# Minibinder mutations on a helical face of a RidA protein

The surface covered by the binder is a helical stretch of the target, flanked by loops and studded with both charged and hydrophobic side chains. The target is a RidA family protein from Burkholderiales, and the sequence here may be a single domain of it. The binder is a 92-residue minibinder that meets it with two helices.

Target sequence: MPEFLNPPALGPSFSPYSHIARTGRGELLFIAGQVATDDQGECVGADDFDAQCHQVFANIHTALQAAGAHWRHVAQFTSYLVDREDIARFHAWRVREFPRLFPDGAYPTNTLLIIGGLVRPQFRLEVQANAVI

Starting binder: HHNMTPAERAEERRILRIQLRFLLLFLAYLKAEYPHAKRELANTIATGGANAAAGLTGEEQQQADKDEVDRYKRQIAIISADIREVRAKLAQ

Structure prediction before any mutation:
């Protein structure tokens, strides 16, 4: 499981993320970027950003479980948004949900980017995860 | 569908206090950035957009700066409302 380090020189994290993830020996798990599709491939929450967040993280959870992993094994998220308006919505969603996903306060690292688009125009975010079992 | 046990209530309050801490930190960040966005708009107006990003006209840069100022206003309002809601839940 990753150890998370937050040196004071990098300042406080005002979102639930850590500055550094350090691992020892383990197997690396690379989870492809997840978008808000259900098990039939249909977009969930086309007009509802929070619904898309729930579906994206449900899909990451499904991938973790299939690989015999848990949230605590996640070292890094990379998060892609298509609209700057959604920055505060995604921050608020993570503030509400990440304390439940990471109850020991061990938040993975994160990179947040605003990009030109995703594979379908209805998708508002994509999240890639890396874990160490 | 069910009443919370004392342990579930204690966990919910612990989560609310964590949420409040992050919301307050994010609000402080937004309030620190908002004047910067206002100064950028003022600079664009004062220079007629001479600082426009590559591929933008001065008018397009001015509109982009206005949109950024308005986005900070909306984000501050959203986070402030979330803080009030969390505080109300903690006061119960």

All structures and outcomes here are computed, with each verdict resting on a predicted interface and none on an experiment.

The binder's first helix runs from E12 to Y29 along the interface, passing target V95, R96, P99 and R100 and the loop at target F14 to P16. Its second helix faces target R84, E85 and A88. Each candidate is built on the current lead, the best design so far, and compared with it. Mutations always belong to the binder, and target residues are labelled as such.

## The first helix and the target's loop

The first candidate carries F22V and E68I, and it is far inferior by the score. Before the change, F22 rests among target F14, S15, P16, V95 and Y107, and E68 forms a salt bridge with target R84. Valine has much less surface than a ring, and isoleucine has no charge. The prediction cannot place this candidate reliably, so its contacts are unknown.

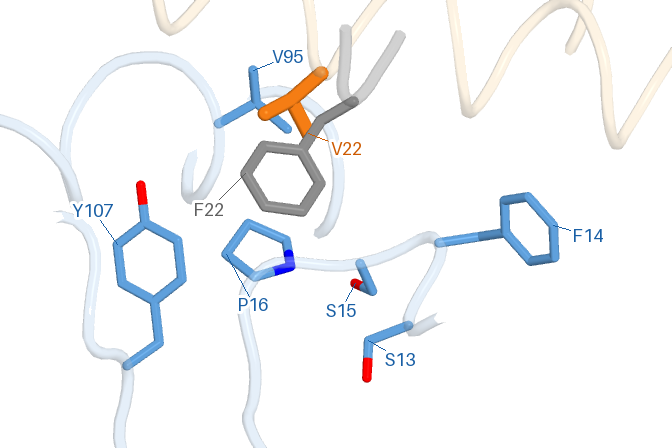
F22V near target F14, S15, P16, V95 and Y107, with the old side chain gray, the new one orange and target residues blue. Throughout, dashed lines are the polar contacts of just the one model drawn; only those that persist from model to model count as bonds in the text.

With E12M and F22W, computed binding goes down. W22 keeps the neighbours of F22 and also reaches target S13, but M12 gives up the salt bridge to target R100. Binder R14 loses its hydrogen bond to the backbone of target P103, and I15 and L25 lose packing, while the second helix gains some contact. The larger ring may displace the first helix, or the missing charge may be responsible.

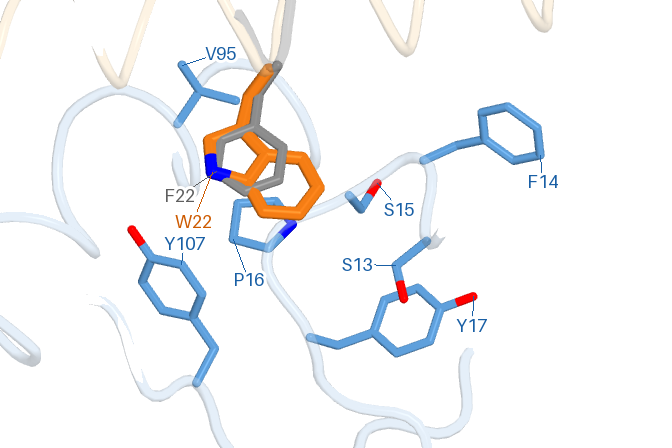
F22W with target S13, F14, S15, P16, V95 and Y107.

## The second helix along the target's helical face

D82E, on its own, outperforms the starting design in silico. D82 only grazes target A92, whereas E82 lies against it and forms a salt bridge with target R96. The charge is the same, so the extra methylene probably supplies the reach needed for both contacts. This candidate becomes the current lead.

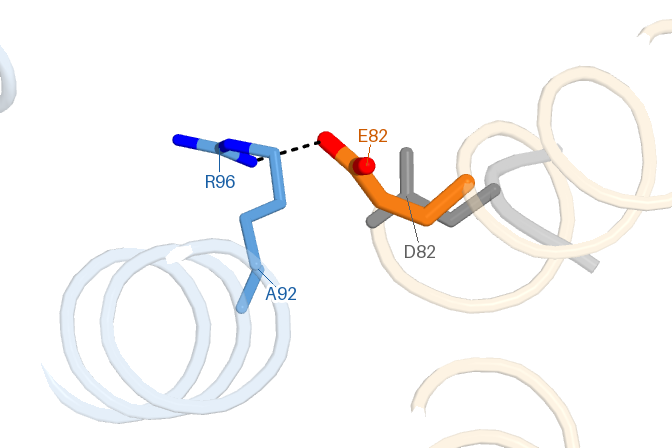
D82E with target A92 and R96.

Q75V comes out behind in the prediction. Glutamine and valine both sit against target A88, so the contacts do not explain the drop. Valine branches close to the backbone, which may be awkward in a helix at this spot. Q75 stays.

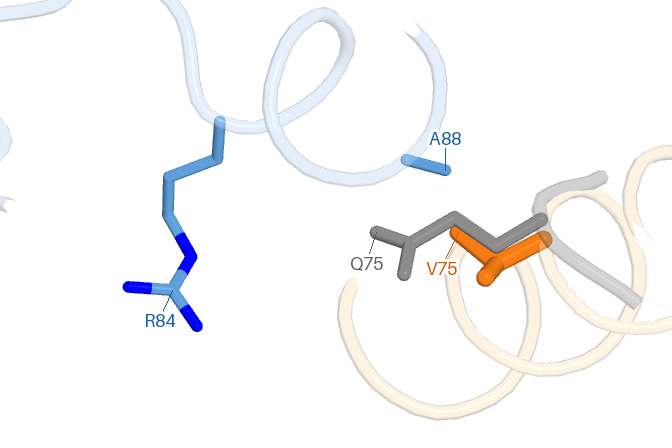
Q75V with target R84 and A88.

## The middle of the first helix

The candidate combining F22Y and R74E underperforms in silico. Y22 keeps the ring's packing and adds a backbone hydrogen bond with target H91. The charge reversal at 74 trades a salt bridge with target E85 for one with target R89, leaving E74 close to the like-charged E85. Binder I18 also leaves target P99, and Q19 loses its hydrogen bond to the backbone of target R96. Either repulsion or a shifted first helix could outweigh the new bonds.

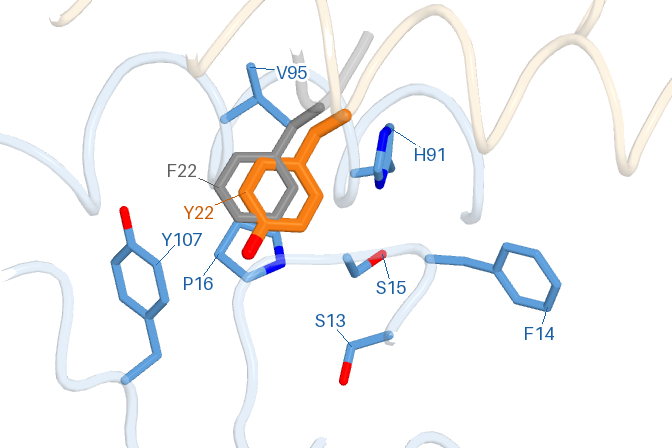
F22Y with target S15, P16, H91, V95 and Y107.

Under Q19L alone, computed binding goes down sharply. In the current lead, Q19 lies against target V95 and R96 and hydrogen-bonds to the R96 backbone. Leucine is similar in size but has no amide to make that bond, and no dependable bound structure emerges. The likely lesson is that this polar contact helps fix the helix in place.

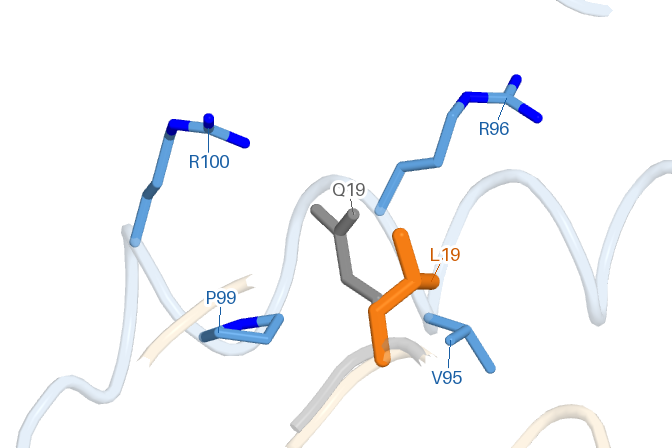
Q19L with target V95, R96, P99 and R100.

Together, F22N and I79M fall far behind in the prediction. The small, polar N22 retains target V95 but loses S15, P16 and Y107. M79 extends its predecessor's contact with target A88 to H91 and A92, and binder Q75 gains a hydrogen bond to the backbone of target R84. These gains apparently cannot replace the ring at 22, although the methionine may have a cost of its own.

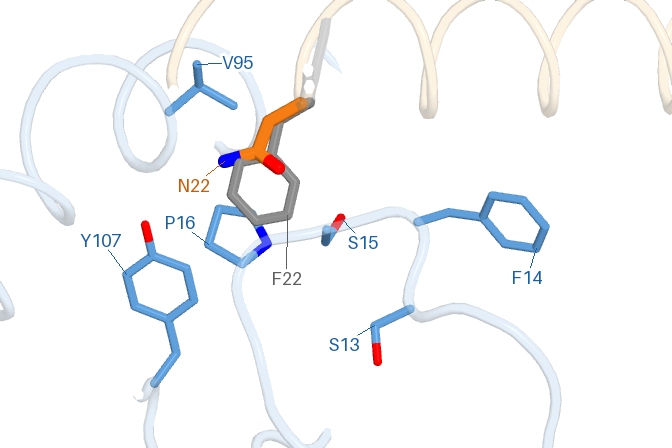
F22N with target S15, P16, V95 and Y107.

## Both helices around target A88 and H91

A candidate with E68D and I78L is superior by the score. The shorter D68 loses the salt bridge to target R84, and L78 touches target A88 where I78 touches both A88 and R89. Binder Q75 gains a hydrogen bond to the R84 backbone. That bond, or leucine's greater ease in a helix, may help, but the contacts give no clear account. Both mutations enter the current lead.

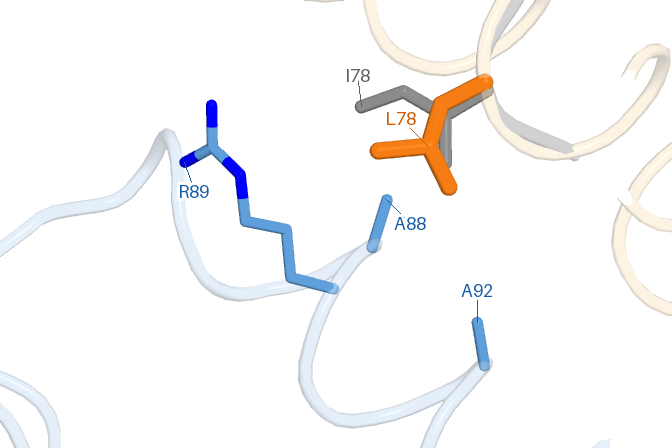
I78L with target A88, R89 and A92.

Pairing F22V with F26I sends computed binding far down. V22 keeps only target S15 and V95, and I26 holds target H91 but loses A88. Further along the helix, binder E12 and I15 let go of target R100, and I18 of target P99. Replacing both rings with smaller, branched side chains seems to loosen much of the first helix.

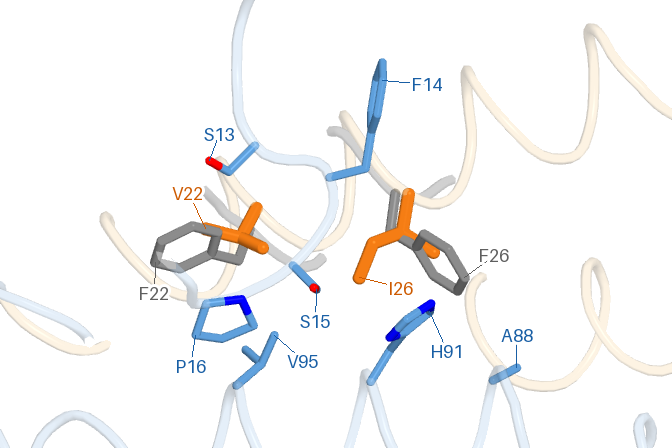
F22V and F26I with target F14, S15, P16, A88, H91 and V95.

The F26W and R74K candidate is inferior by a wide margin. W26 keeps the contacts with target A88 and H91, adds A92 and hydrogen-bonds to H91. However, K74 only brushes target E85, with which arginine forms a salt bridge. Binder Q75 loses its hydrogen bond to the target backbone, and I79 leaves target A88. The bulky indole may push the second helix away, or lysine may be a poor substitute for arginine.

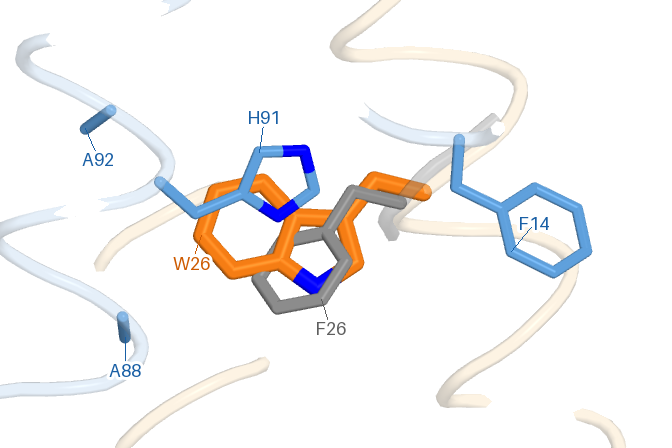
F26W with target F14, A88, H91 and A92.

R17L with Q75S comes out ahead in the prediction. Position 17 makes no lasting contact with the target in either form. S75 gives up glutamine's hydrogen bond to the backbone of target R84 and only skims target A88, while binder I79 also eases off A88. Contacts therefore do not explain the gain. A small residue may relieve crowding at 75, or leucine may benefit the binder's own fold. The current lead takes both mutations.

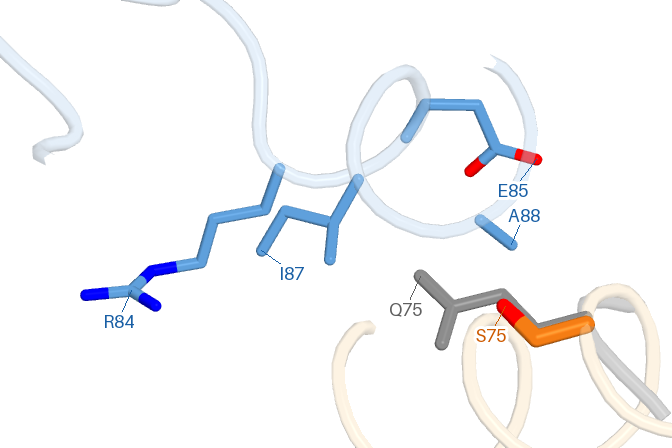
Q75S with target R84, E85, I87 and A88.

For F22E with Y29R, computed binding goes down. E22 keeps target V95 and hydrogen-bonds to target Y107, but loses the loop at F14, S15 and P16. R29 lies against target F14 as tyrosine does, while binder L25 loses that contact and L78 picks up target R89. A carboxylate is probably a poor match for the largely hydrophobic site at 22, though Y29R may contribute.

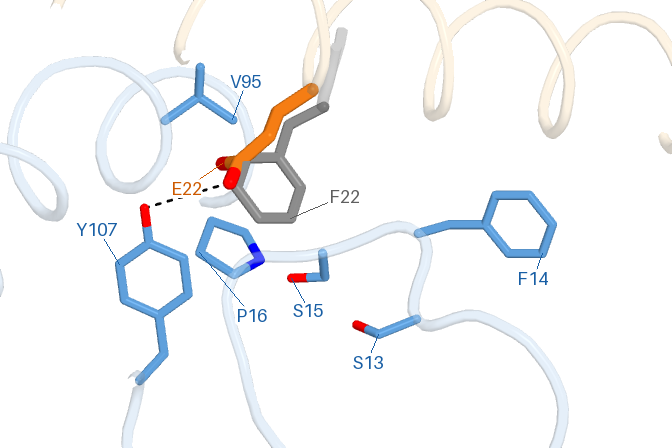
F22E with target F14, S15, P16, V95 and Y107.

The next candidate, L78V with I79L, underperforms the current lead in silico. The shorter V78 nearly loses target A88, while L79 settles against it more closely than I79 does. Moving this contact one residue along does not seem to be an even trade, perhaps because the branched valine fits less well than leucine at 78.

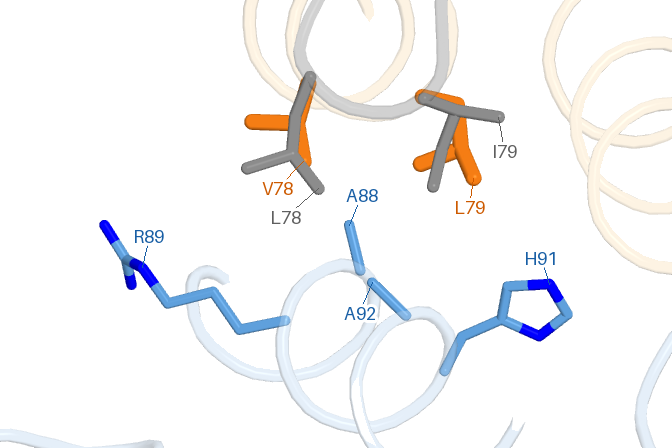
L78V and I79L with target A88, R89, H91 and A92.

L78I and E82D restore two starting residues, and the result is inferior by the score. I78 loses target A88 and only grazes R89. D82 still forms a salt bridge with target R96 but no longer rests on A92, and binder R71 gains a salt bridge with target E85. Since charge pairing survives, the lost packing is the likelier cause, which suggests that glutamate at 82 offers more than its charge.

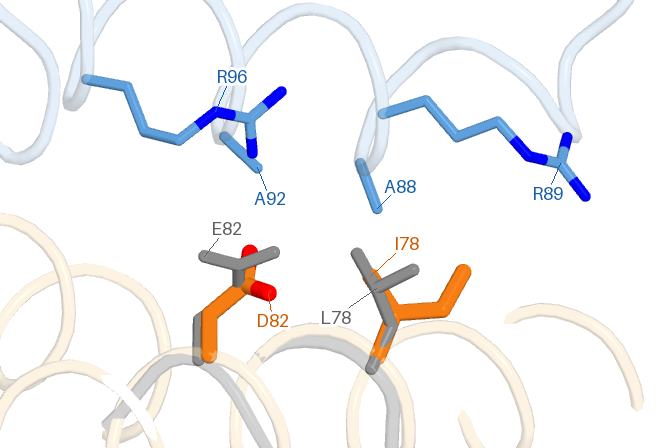
L78I and E82D with target A88, R89, A92 and R96.

## Around positions 23, 26 and 75

With L23F and S75A, computed binding goes up. L23 touches only target V95, whereas F23 spreads across target A92, V95 and R96. A75, like serine, scarcely meets target A88. The broader ring plausibly fills space along the target's helix, and alanine may stabilize the binder's helix, but the two effects are not separated here. Both mutations pass into the current lead.

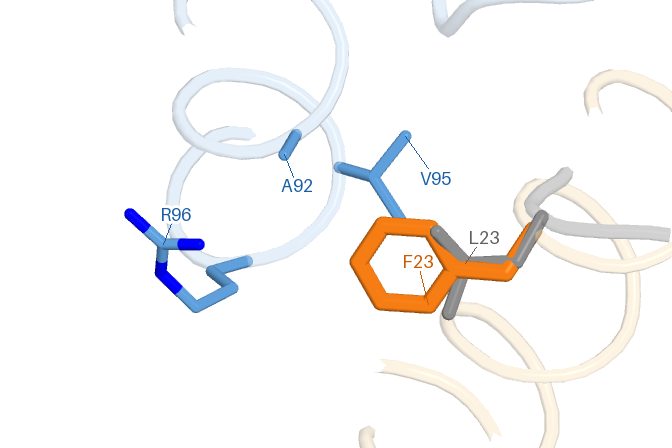
L23F with target A92, V95 and R96.

F26E combined with E82D lands far behind in the prediction. In the current lead, F26 covers target A88 and H91, and E82 lies against target A92 and R96, forming a salt bridge with the arginine. The candidate yields no trustworthy placement, so new contacts cannot be read. Putting a charge where a ring is packed is probably costly, and the shorter acid may add to the loss.

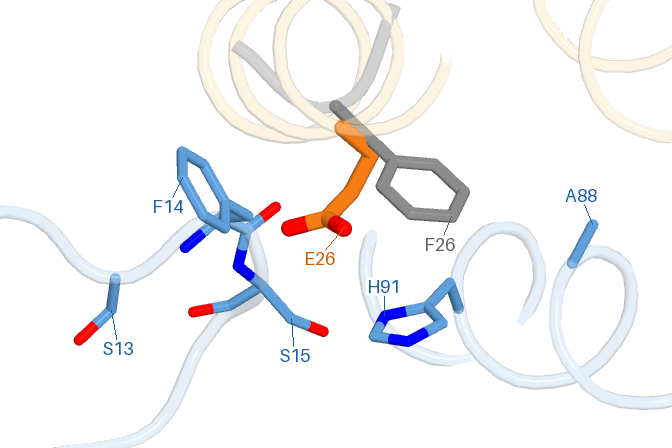
F26E, laid onto the earlier design's pose, with target F14, A88 and H91.

H1S with A75S leaves computed binding about level. Position 1 has no stable target contact before or after, and either residue at 75 only skims target A88. Serine and alanine appear interchangeable here, which points indirectly to L23F as the source of the previous gain. The current lead keeps H1 and A75.

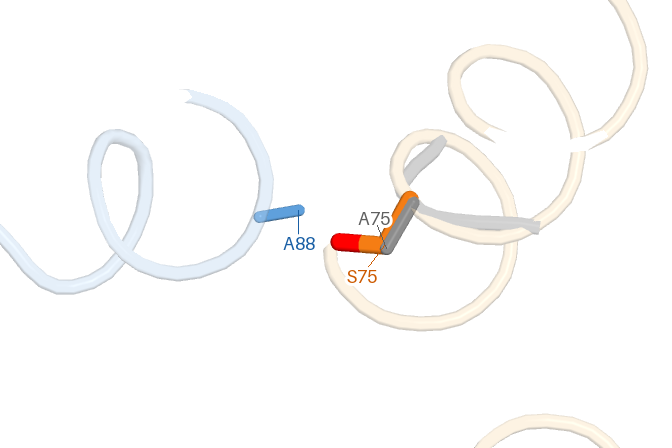
A75S with target A88.

A candidate carrying F26Y and A54P roughly ties with the current lead in silico. Y26 covers target A88 and H91 just as phenylalanine does, and loop position 54 stays clear of the target. The site appears to have room for a hydroxyl without rewarding it. Neither mutation is kept.

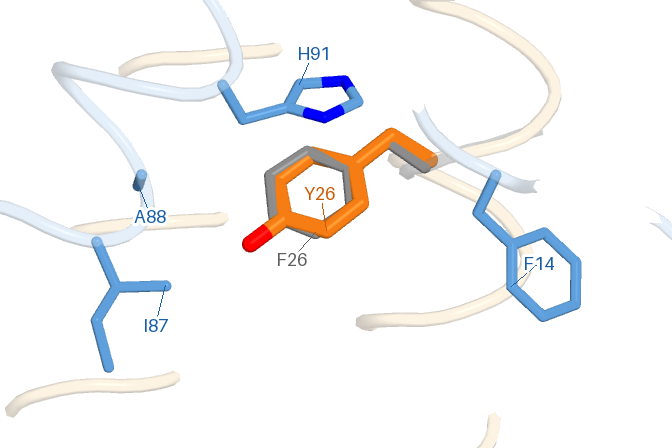
F26Y with target F14, I87, A88 and H91.

F26Y paired with R39A is essentially unchanged by the score. Y26 again rests on target A88 and H91, this time also touching target F14, while position 39 makes no steady contact either way. The added contact brings no evident benefit, and the current lead stands.

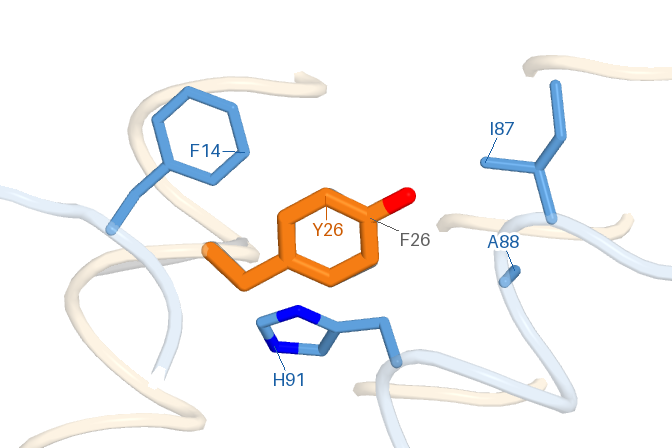
F26Y with target F14, I87, A88 and H91.

## The whole interface

The best design overall is the candidate that introduces L23F and S75A. Relative to the start, it carries R17L, L23F, E68D, Q75A, I78L and D82E. It is far superior to the starting design by the score, and its interface is predicted with confidence.

Final binder: HHNMTPAERAEERRILLIQLRFFLLFLAYLKAEYPHAKRELANTIATGGANAAAGLTGEEQQQADKDDVDRYKRAIALISAEIREVRAKLAQ

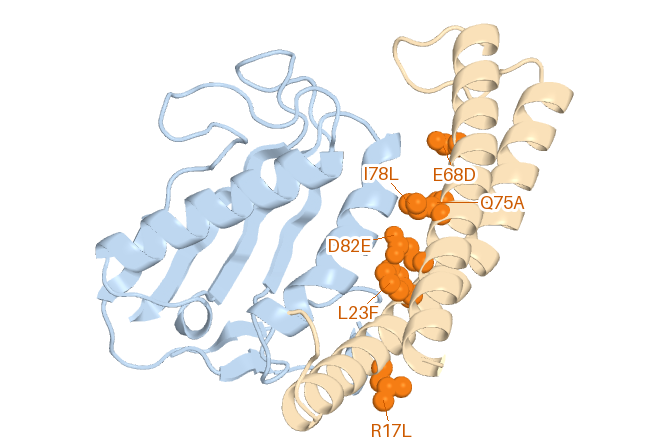
The whole final complex, with the target pale blue, the binder pale orange and the side chains that differ from the start as orange spheres.

On the binder's first helix, the predictions favor a cluster of aromatic rings beside a hydrogen-bonding glutamine. F22 spans target F14, S15, P16, V95 and Y107, and every candidate replacing it falls behind, though each also carries a second mutation. F23 covers target A92, V95 and R96, and either phenylalanine or tyrosine serves at 26, against target A88 and H91. Q19 bonds to the backbone of target R96. At the edge, E12 pairs with target R100 and R14 bonds to the backbone of target P103, although neither is tested alone.

On the second helix, the predictions favor glutamate at 82, long enough to rest on target A92 while pairing with R96. With less direct evidence, they favor leucine at 78, alanine or serine at 75, and arginine at 74 opposite target E85. The salt bridge from position 68 to target R84 appears dispensable.

The predictions weigh against leucine at 19, valine at 75 and shortening the acid at 82. Judging from paired mutations, they also disfavor small or charged side chains at 22 and 26, tryptophan at either, and branching near the backbone at 78. Extra contacts at one position are a poor guide when the rest of the interface loosens around them.